Fitting a minibinder to a glycine cleavage system transcriptional repressor

A protein surface that mixes greasy and charged side chains poses a chemical problem: a binder must cover the nonpolar parts without depriving polar groups of water or partners. Here that surface is a largely helical site on the glycine cleavage system transcriptional repressor of Marinobacterium, and the binder has 79 residues. All structures, and all verdicts on binding, are computed rather than measured.

Target sequence: MNTTWLITLAGPDCPDLLQQFSETIALSEGLLLDRQLAVMDGRISGLMKMQLPDTHADWAWKRLESFSAQGLHIVTRQTLETLSPGGQQLSLAVRGNFRLGLDHEIRQILESHGARIEQYNQHFVAAPLLGEQGFHARIHARLTRKLSPLRLTSALHRLARGLELDLNTEDLQQA

Starting binder: DRIVMTMPDLFELVLEVLEEARAALAGQGGRARRLMRRYRRKLVRAARRIARRQARLGGAAGALSRQEVLDEFREAIRQ

This is the structural model for those sequences.
């Protein structure tokens, strides 16, 4: 029997410390199923998903919590139902001119089409015209139901003029 | 003395040996990191062997002392 945890982690950007944290998971015979960590201004923060044997869970938790003495804190823990490998994933790159609220609208369209966003990264880029702000976003999502790429792309294109989309559906199964 | 160790008991001894190895590899950067991952895998495998041996032989017949376990772990990473 296995325990699946989703945790929020925060601390200094110290690769050795993060490596020791990861090794503790591996030592308990755990598997790191996914991690989404951001590094900013000397800090690291984000989410980790792991799965480990029930018999090792209490030991592993005590050891993982002990990293707080070195500044690496587990902020939240959620126990998840064990999921089978598989399901379909979607990768989306979006380029265009930034406007306030565009990221929220993109999220809403993705979610309404059955995409559970797992990663959303955005950065600003130089625009060719004064007063404009370009942006690039990369989005990874897991599909919770069958999805039509054409319907999704059409909906996203209606959000703004000149929005460029690069949709990768390598693992997507067609309805 | 000789005791039947659970996997968590064995993990504590694995950590002891890993810390010894980390100290011995101090200053080697990325090479040390690669070696430490290799050692962890070997030590977990050795711990599982001990646990299976304890289960097969039953009780005190399969038990090892703390020192015997540590020696077995140290030998496992010398290879």
């Amino acid at each position: 029997m296995n325990t699946t945890w989703l945790i929020t982690l925060a601390g200094p950007d110290c690769p050795d410390l993060l490596q020791q944290f990861s090794e503790t998971i591996a030592l308990s015979e755990g598997l790191l199923l996914d991690r989404q960590l951001a590094v900013m201004d000397g800090r690291i923060s984000g989410l980790m998903k792991m799965q480990l044997p029930d018999t090792h869970a209490d030991w592993a938790w005590k050891r993982l919590e002990s990293f707080s003495a070195q500044g690496l804190h587990i902020v939240t823990r959620q126990t998840l139902e064990t999921l089978s490998p598989g399901g379909q994933q979607l990768s989306l790159a979006v380029r265009g001119n930034f406007r306030l609220g565009l990221d929220h609208e993109i999220r809403q369209i993705l979610e309404s089409h059955g995409a559970r966003i797992e990663q959303y990264n955005q950065h600003f880029v130089a625009a060719p015209l004064l007063g404009e702000q370009g942006f690039h976003a990369r989005i990874h999502a897991r599909l919770t139901r069958k999805l039509s790429p054409l319907r999704l792309t059409s909906a996203l294109h209606r959000l703004a003029r000149g929005l460029e989309l690069d949709l990768n559906t390598e693992d997507l199964q067609q309805a | 003395d000789r005791i039947v160790m659970t996997m968590p008991d064995l993990f504590e001894l694995v950590l002891e040996v890993l810390e010894e190895a980390r100290a011995a590899l101090a200053g080697q950067g990325g090479r040390a990191r690669r070696l430490m991952r290799r050692y962890r895998r070997k030590l977990v495998r050795a711990a599982r062997r001990i646990a299976r041996r304890q289960a097969r032989l039953g009780g005190a017949a399969g038990a090892l002392s703390r020192q015997e376990v540590l020696d077995e772990f140290r030998e496992a990473i010398r290879q």

Each variant is built on the incumbent, the best design so far, and compared with it. Changes are always in the binder and carry forward only when their variant becomes the incumbent.

The first variant combines p.Glu12Pro in binder helix 1 with p.Arg48Ala in helix 2. The starting design has no reliable placement on the target, so the old contacts are unknown. If these changes are made, the binder is predicted to bind worse. Its placement stays uncertain, though proline may disturb the helix by removing a backbone hydrogen bond.

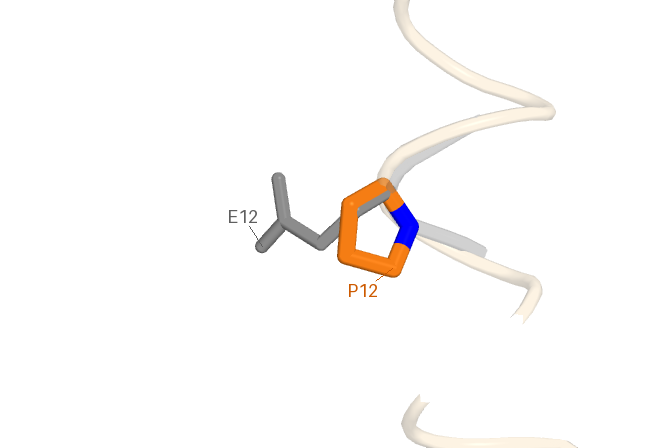
The p.Glu12Pro change, with the old binder overlaid on the new pose, shows the old side chain in gray and the new in orange; target residues, blue in close-ups, are too distant to draw. Throughout, dashed lines are the polar contacts of just the one model drawn; the text follows the consensus of the predictions, so the two can differ.

The changes p.Met7Arg and p.Pro8Val alter neighbors in helix 1 whose contacts are likewise unknown. Introduced into this binder, they are a predicted setback for binding. No dependable pose emerges, so contacts cannot explain the result.

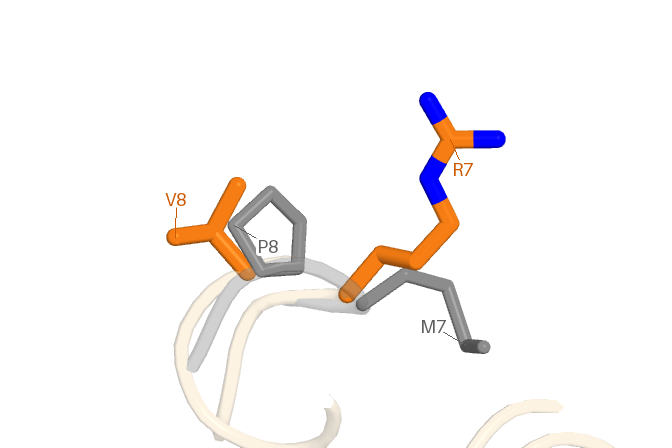
The p.Met7Arg and p.Pro8Val changes, with the old binder overlaid on the new pose and no target residue near enough to draw.

Next come p.Phe11Leu and p.Arg22Lys in helix 1 and p.Arg33Ala in helix 2, again without known prior contacts. Their computed effect on binding, judged against the incumbent, is an improvement, and all three carry forward. A defined pose appears: binder Leu11 rests against target His56 and Trp59, binder Lys22 grazes target Gln20, and binder Ala33 has no consistent partner. Leucine may fit beside the rings more easily than phenylalanine, although its contribution is not isolated.

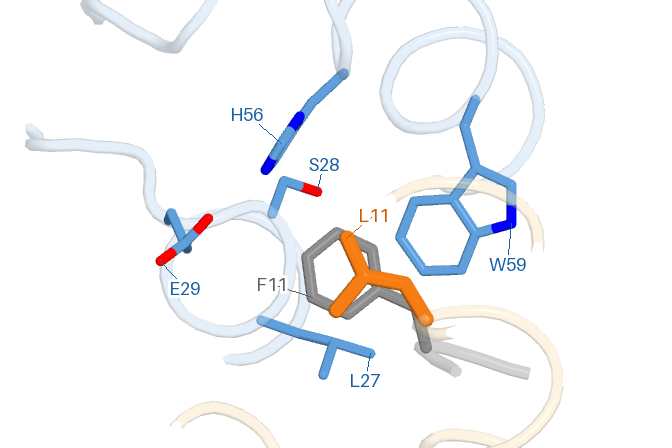
The p.Phe11Leu change among target Leu27, His56 and Trp59.

The pair p.Pro8Val and p.Glu12Val replaces a proline lying against target Trp59 and a glutamate hydrogen-bonded to it. Within the binding region, these changes strongly disfavor modelled binding. The pose becomes uncertain, perhaps because two contacts with the same tryptophan are disturbed together.

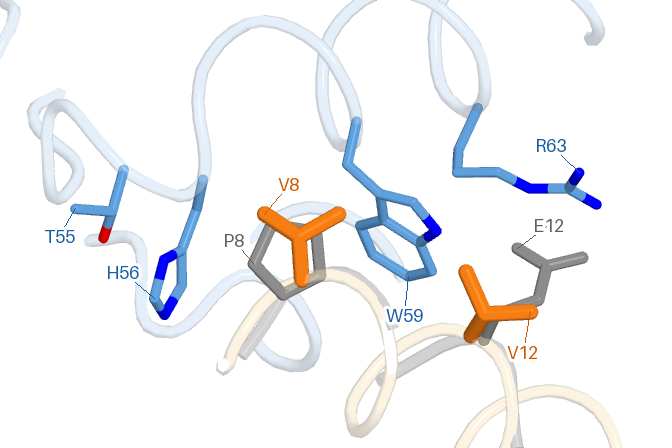
The p.Pro8Val and p.Glu12Val changes, overlaid on the earlier pose near target His56, Trp59 and Arg63.

With p.Leu11Arg and p.Leu15Phe, the first leucine replaced touches target His56 and Trp59, and the second touches target Leu27 and Arg63. If both changes are made, the binder is expected to bind far worse. It no longer settles reliably, suggesting that this patch resists a buried charge, a bulky ring, or both.

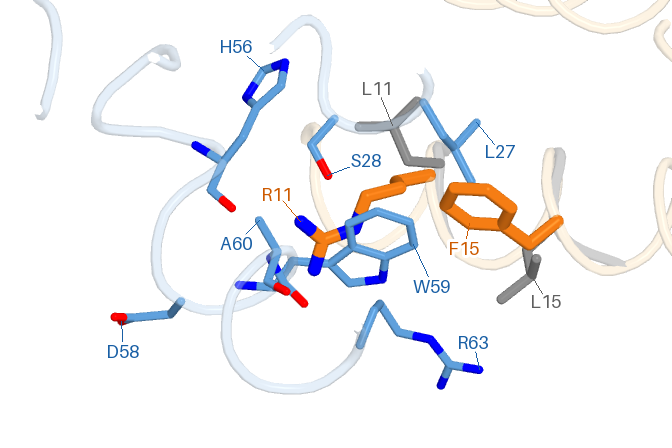
The p.Leu11Arg and p.Leu15Phe changes, overlaid on the earlier pose near target Leu27, His56, Trp59 and Arg63.

The changes p.Val14Ala and p.Lys22Arg affect helix 1 residues that only brush target Leu27 and Gln20, respectively. Together they are a predicted improvement for binding, and this variant becomes the incumbent. Binder Ala14 remains marginal, but the restored Arg22 lies against target Gln20, and binder Leu15 now reaches target Trp59. Arginine's broad tip may offer more contact than lysine, or alanine may let the helix settle closer.

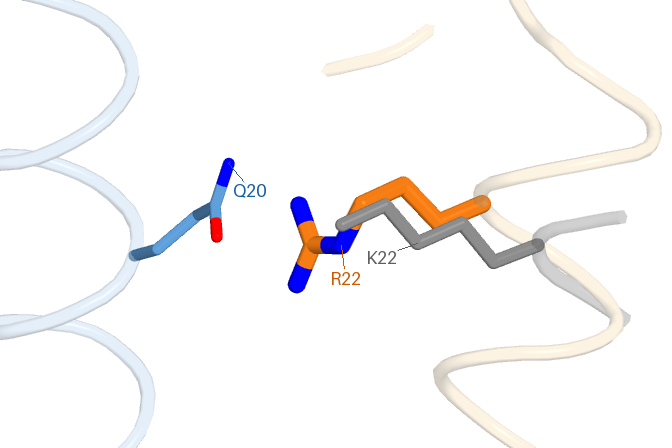
The p.Lys22Arg change beside target Gln20.

In helix 2, p.Arg40Val replaces an arginine that forms a salt bridge with target Glu23 and leans on target Ala26 and Leu27. Its computed effect on binding is a large improvement, giving a new incumbent. Valine nestles against all three residues, while target Glu23 gains a salt bridge with binder Arg22 and contact with binder Met36. A compact nonpolar group probably suits this spot better, and the charge pairing passes to another residue. An existing salt bridge is therefore not always worth keeping.

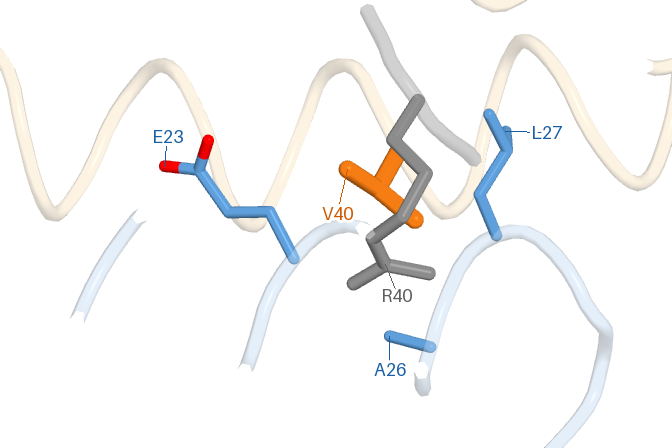
The p.Arg40Val change against target Glu23, Ala26 and Leu27.

Another variant combines p.Pro8Ala, p.Leu15His and p.Arg22His. The proline touches target Trp59, the leucine touches target Leu27, Trp59 and Arg63, and the arginine engages target Gln20 and Glu23. These changes along helix 1 strongly disfavor predicted binding. No reliable pose remains, plausibly because histidine, polar and mostly neutral, replaces neither leucine's greasy surface nor arginine's charge.

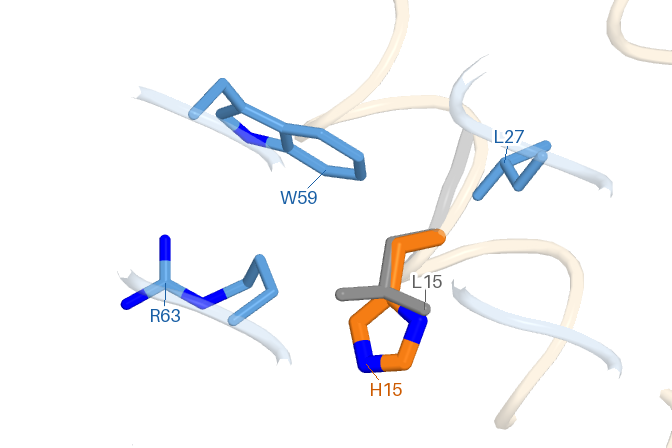
The p.Leu15His change, overlaid on the earlier pose near target Leu27, Trp59 and Arg63.

The changes p.Leu11Val and p.Met36Ile replace the leucine against target His56 and Trp59 and the helix 2 methionine against target Glu23. If they are made, the binder is predicted to bind much worse. Its placement becomes uncertain. Both new side chains branch close to the backbone, which may cost reach and helix stability with no new bond to compensate.

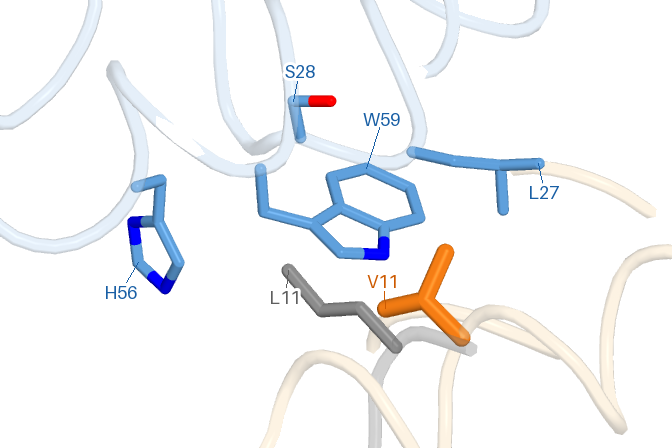
The p.Leu11Val change near target Leu27, His56 and Trp59.

Next are p.Arg22Tyr, p.Arg37Asn and p.Val44Trp. Binder Arg22 engages target Gln20 and Glu23; in helix 2, Arg37 grazes target Gln19 and Val44 meets target Leu27 and Glu29. Introduced together, the changes are a large setback for modelled binding. The pose is unresolved; losing the salt bridge or crowding the interface with tryptophan could be responsible.

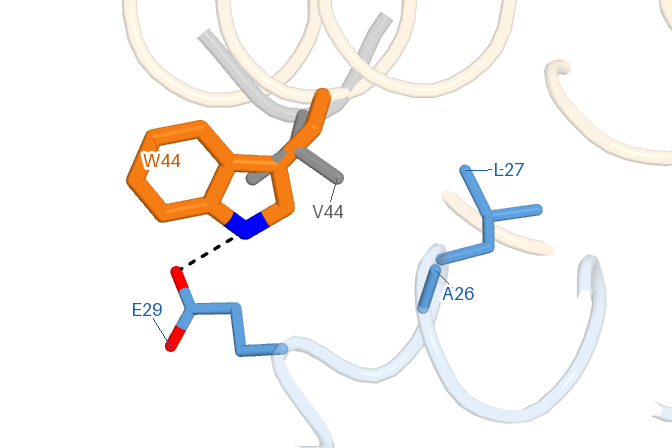
The p.Val44Trp change near target Ala26, Leu27 and Glu29.

Pairing p.Leu11Val with p.Arg37His again alters the leucine against target His56 and Trp59, along with the arginine skimming target Gln19. The predicted effect on binding, relative to the incumbent, is a large reduction. Valine touches target Leu27 and Trp59 but leaves His56, and the new histidine finds no lasting partner. Binder Leu18 replaces Met36 against target Glu23. Two poor results involving binder Val11 suggest that it fits badly, though neither tests it alone.

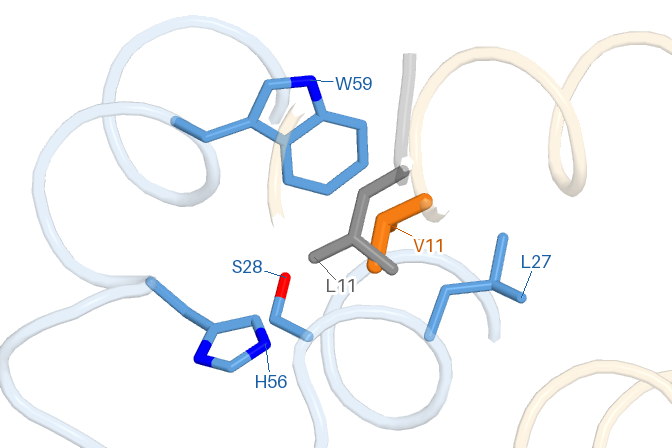
The p.Leu11Val change among target Leu27, Ser28, His56 and Trp59.

The changes p.Met36His, p.Val40His and p.Leu43Ile run along helix 2. The methionine meets target Glu23, the valine covers target Glu23, Ala26 and Leu27, and the leucine just reaches target Leu27. Together they strongly disfavor predicted binding. No stable placement is found; histidine may be too large and polar for the spot valine fills.

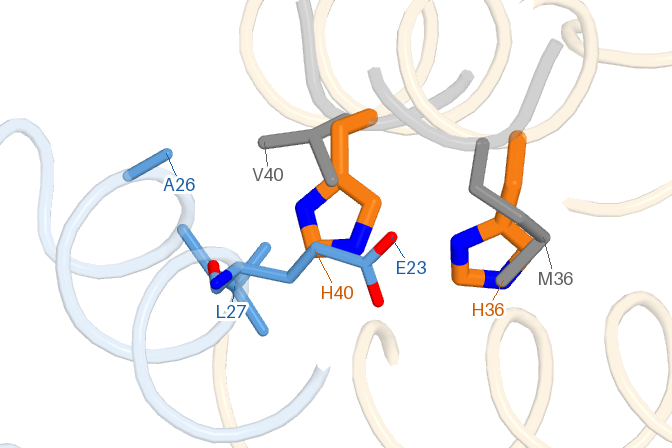
The p.Val40His and p.Met36His changes near target Glu23, Ala26 and Leu27.

The changes p.Pro8Gln and p.Met36Tyr replace residues resting on target Trp59 and Glu23, respectively. If they are made, the binder is computed to bind far worse. Both new residues keep those partners, and binder Ala14 gains contact with target Leu27, so the contacts do not explain the loss.

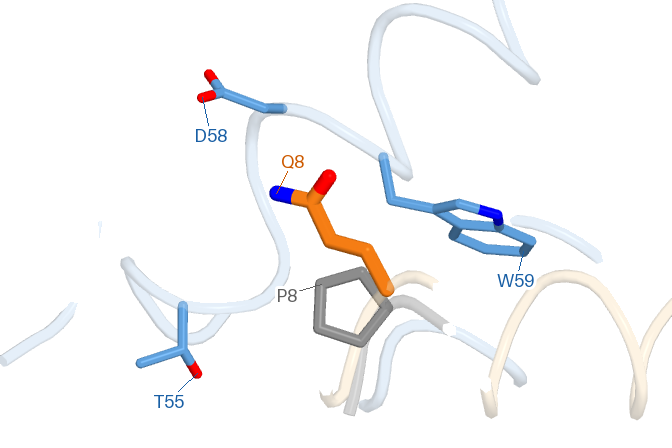
The p.Pro8Gln change near target Thr55, Asp58 and Trp59.

With p.Arg37Asn and p.Val40Thr, the outgoing arginine brushes target Gln19 and the valine sits on target Glu23, Ala26 and Leu27. Introduced into this binder, the pair is an expected setback for binding. Asparagine hydrogen-bonds to target Gln19 and binder Ala14 meets target Leu27, but threonine keeps only target Ala26 and Leu27. Its hydroxyl may suit this spot less well than valine's methyl group.

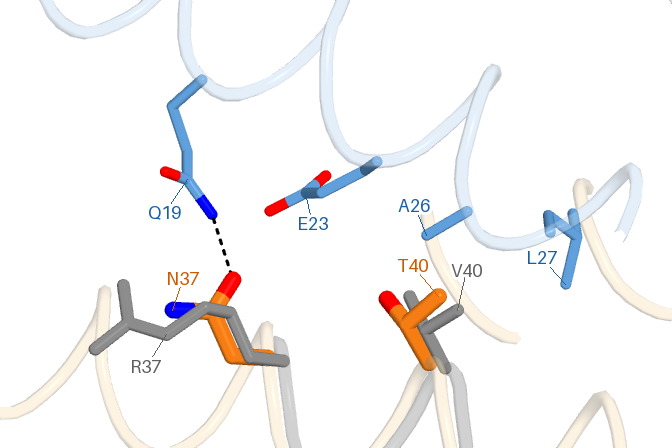
The p.Val40Thr and p.Arg37Asn changes near target Gln19, Glu23, Ala26 and Leu27.

The pair p.Pro8Met and p.Leu15Val replaces the proline on target Trp59 and the leucine spanning target Leu27, Trp59 and Arg63. The modelled effect on binding is a reduction. Both new residues keep those partners and methionine adds target His56, but binder Met7 and Leu11 lose that histidine, while binder Glu12 settles against target Trp59. The longer side chain at position 8 may displace its neighbors.

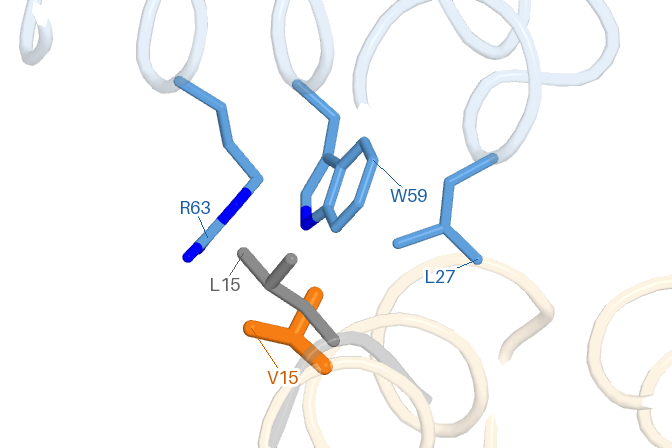
The p.Leu15Val change beside target Leu27, Trp59 and Arg63.

Next come p.Glu12His, p.Leu18Arg and p.Val44Ser. The glutamate hydrogen-bonds to target Trp59 and forms a salt bridge with target Arg63, the helix 1 leucine skims target Glu23, and the valine meets target Leu27 and Glu29. These changes strongly disfavor computed binding. The new arginine pairs with target Glu23 and hydrogen-bonds to target Thr24, but histidine only grazes target Trp59, binder Pro8 leaves that ring, and serine keeps only target Leu27. The added polar bonds apparently cannot repay these losses.

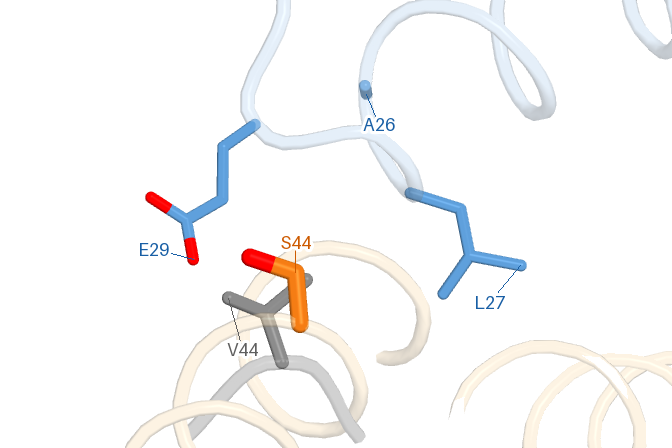
The p.Val44Ser change near target Ala26, Leu27 and Glu29.

The changes p.Leu11Thr and p.Ala33Arg replace the leucine against target His56 and Trp59 and an alanine scarcely reaching target Gln19. If they are made, the binder is predicted to bind better, and both carry forward. Threonine touches target Leu27, His56 and Trp59 and hydrogen-bonds to His56, which the similarly shaped valine cannot do. The restored arginine forms a salt bridge with target Asp16 and lies against target Gln19, with a backbone hydrogen bond. Binder Pro8 gains target His56 and binder Leu18 gains target Leu27, while binder Met36 and Val44 leave target Glu23 and Glu29, respectively. Either set of new polar bonds could account for the gain.

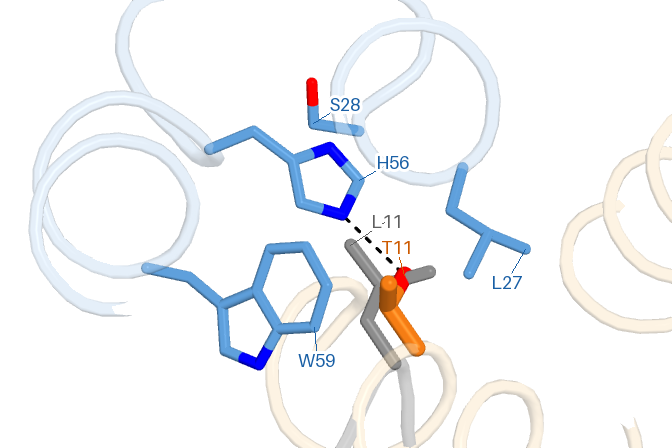
The p.Leu11Thr change among target Leu27, Ser28, His56 and Trp59.

The change p.Leu15Lys replaces the leucine lying across target Leu27, Trp59 and Arg63. Introduced into this binder, it is a predicted setback for binding. Lysine keeps all three partners, but its positive charge probably sits poorly beside nonpolar groups and an arginine.

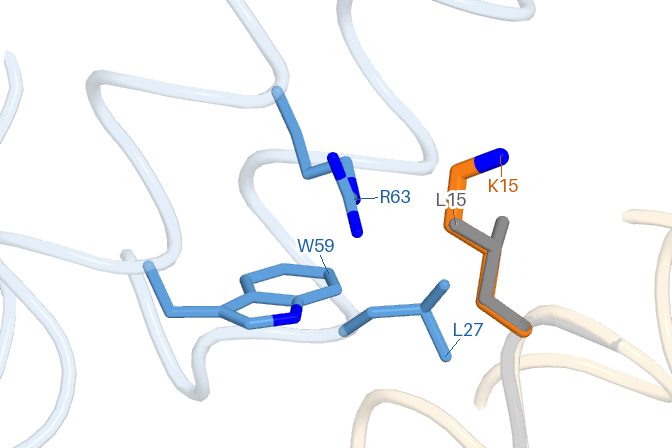
The p.Leu15Lys change beside target Leu27, Trp59 and Arg63.

The best design overall is the variant that introduces p.Leu11Thr and p.Ala33Arg. It differs from the start by p.Phe11Thr, p.Val14Ala and p.Arg40Val, since positions 22 and 33 return to arginine. Its interface is confidently modelled, and it is predicted to bind far better than the start.

Final binder: DRIVMTMPDLTELALEVLEEARAALAGQGGRARRLMRRYVRKLVRAARRIARRQARLGGAAGALSRQEVLDEFREAIRQ

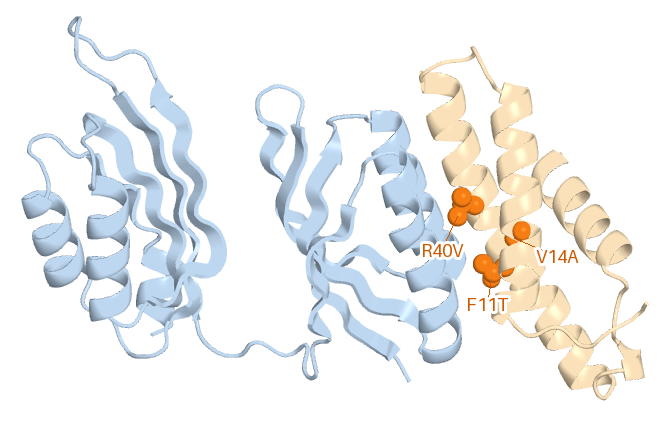
The whole final complex, with the target in pale blue, the binder in pale orange and side chains that differ from the start as orange spheres.

The predictions favor a binder whose two helices cover target Leu27, His56 and Trp59 with modestly sized side chains. On helix 1, Met7 and Pro8 meet the rings, Thr11 combines close contact with a hydrogen bond, and Leu15 and Leu18 supply nonpolar surface. On helix 2, Val40 and Val44 provide compact greasy groups. The evidence is cleanest at binder positions 15 and 40, where single changes favor a nonpolar residue over a positive one.

Around this core, the models favor complementary charges: binder Glu12, Arg22, Arg33 and Arg48 pair with target Arg63, Glu23, Asp16 and Glu29, respectively. They argue against charge in the core and, less certainly because those changes come in groups, against rings at binder positions 11, 15, 40 and 44, valine at 11, and replacing binder Pro8 or Glu12 beside target Trp59.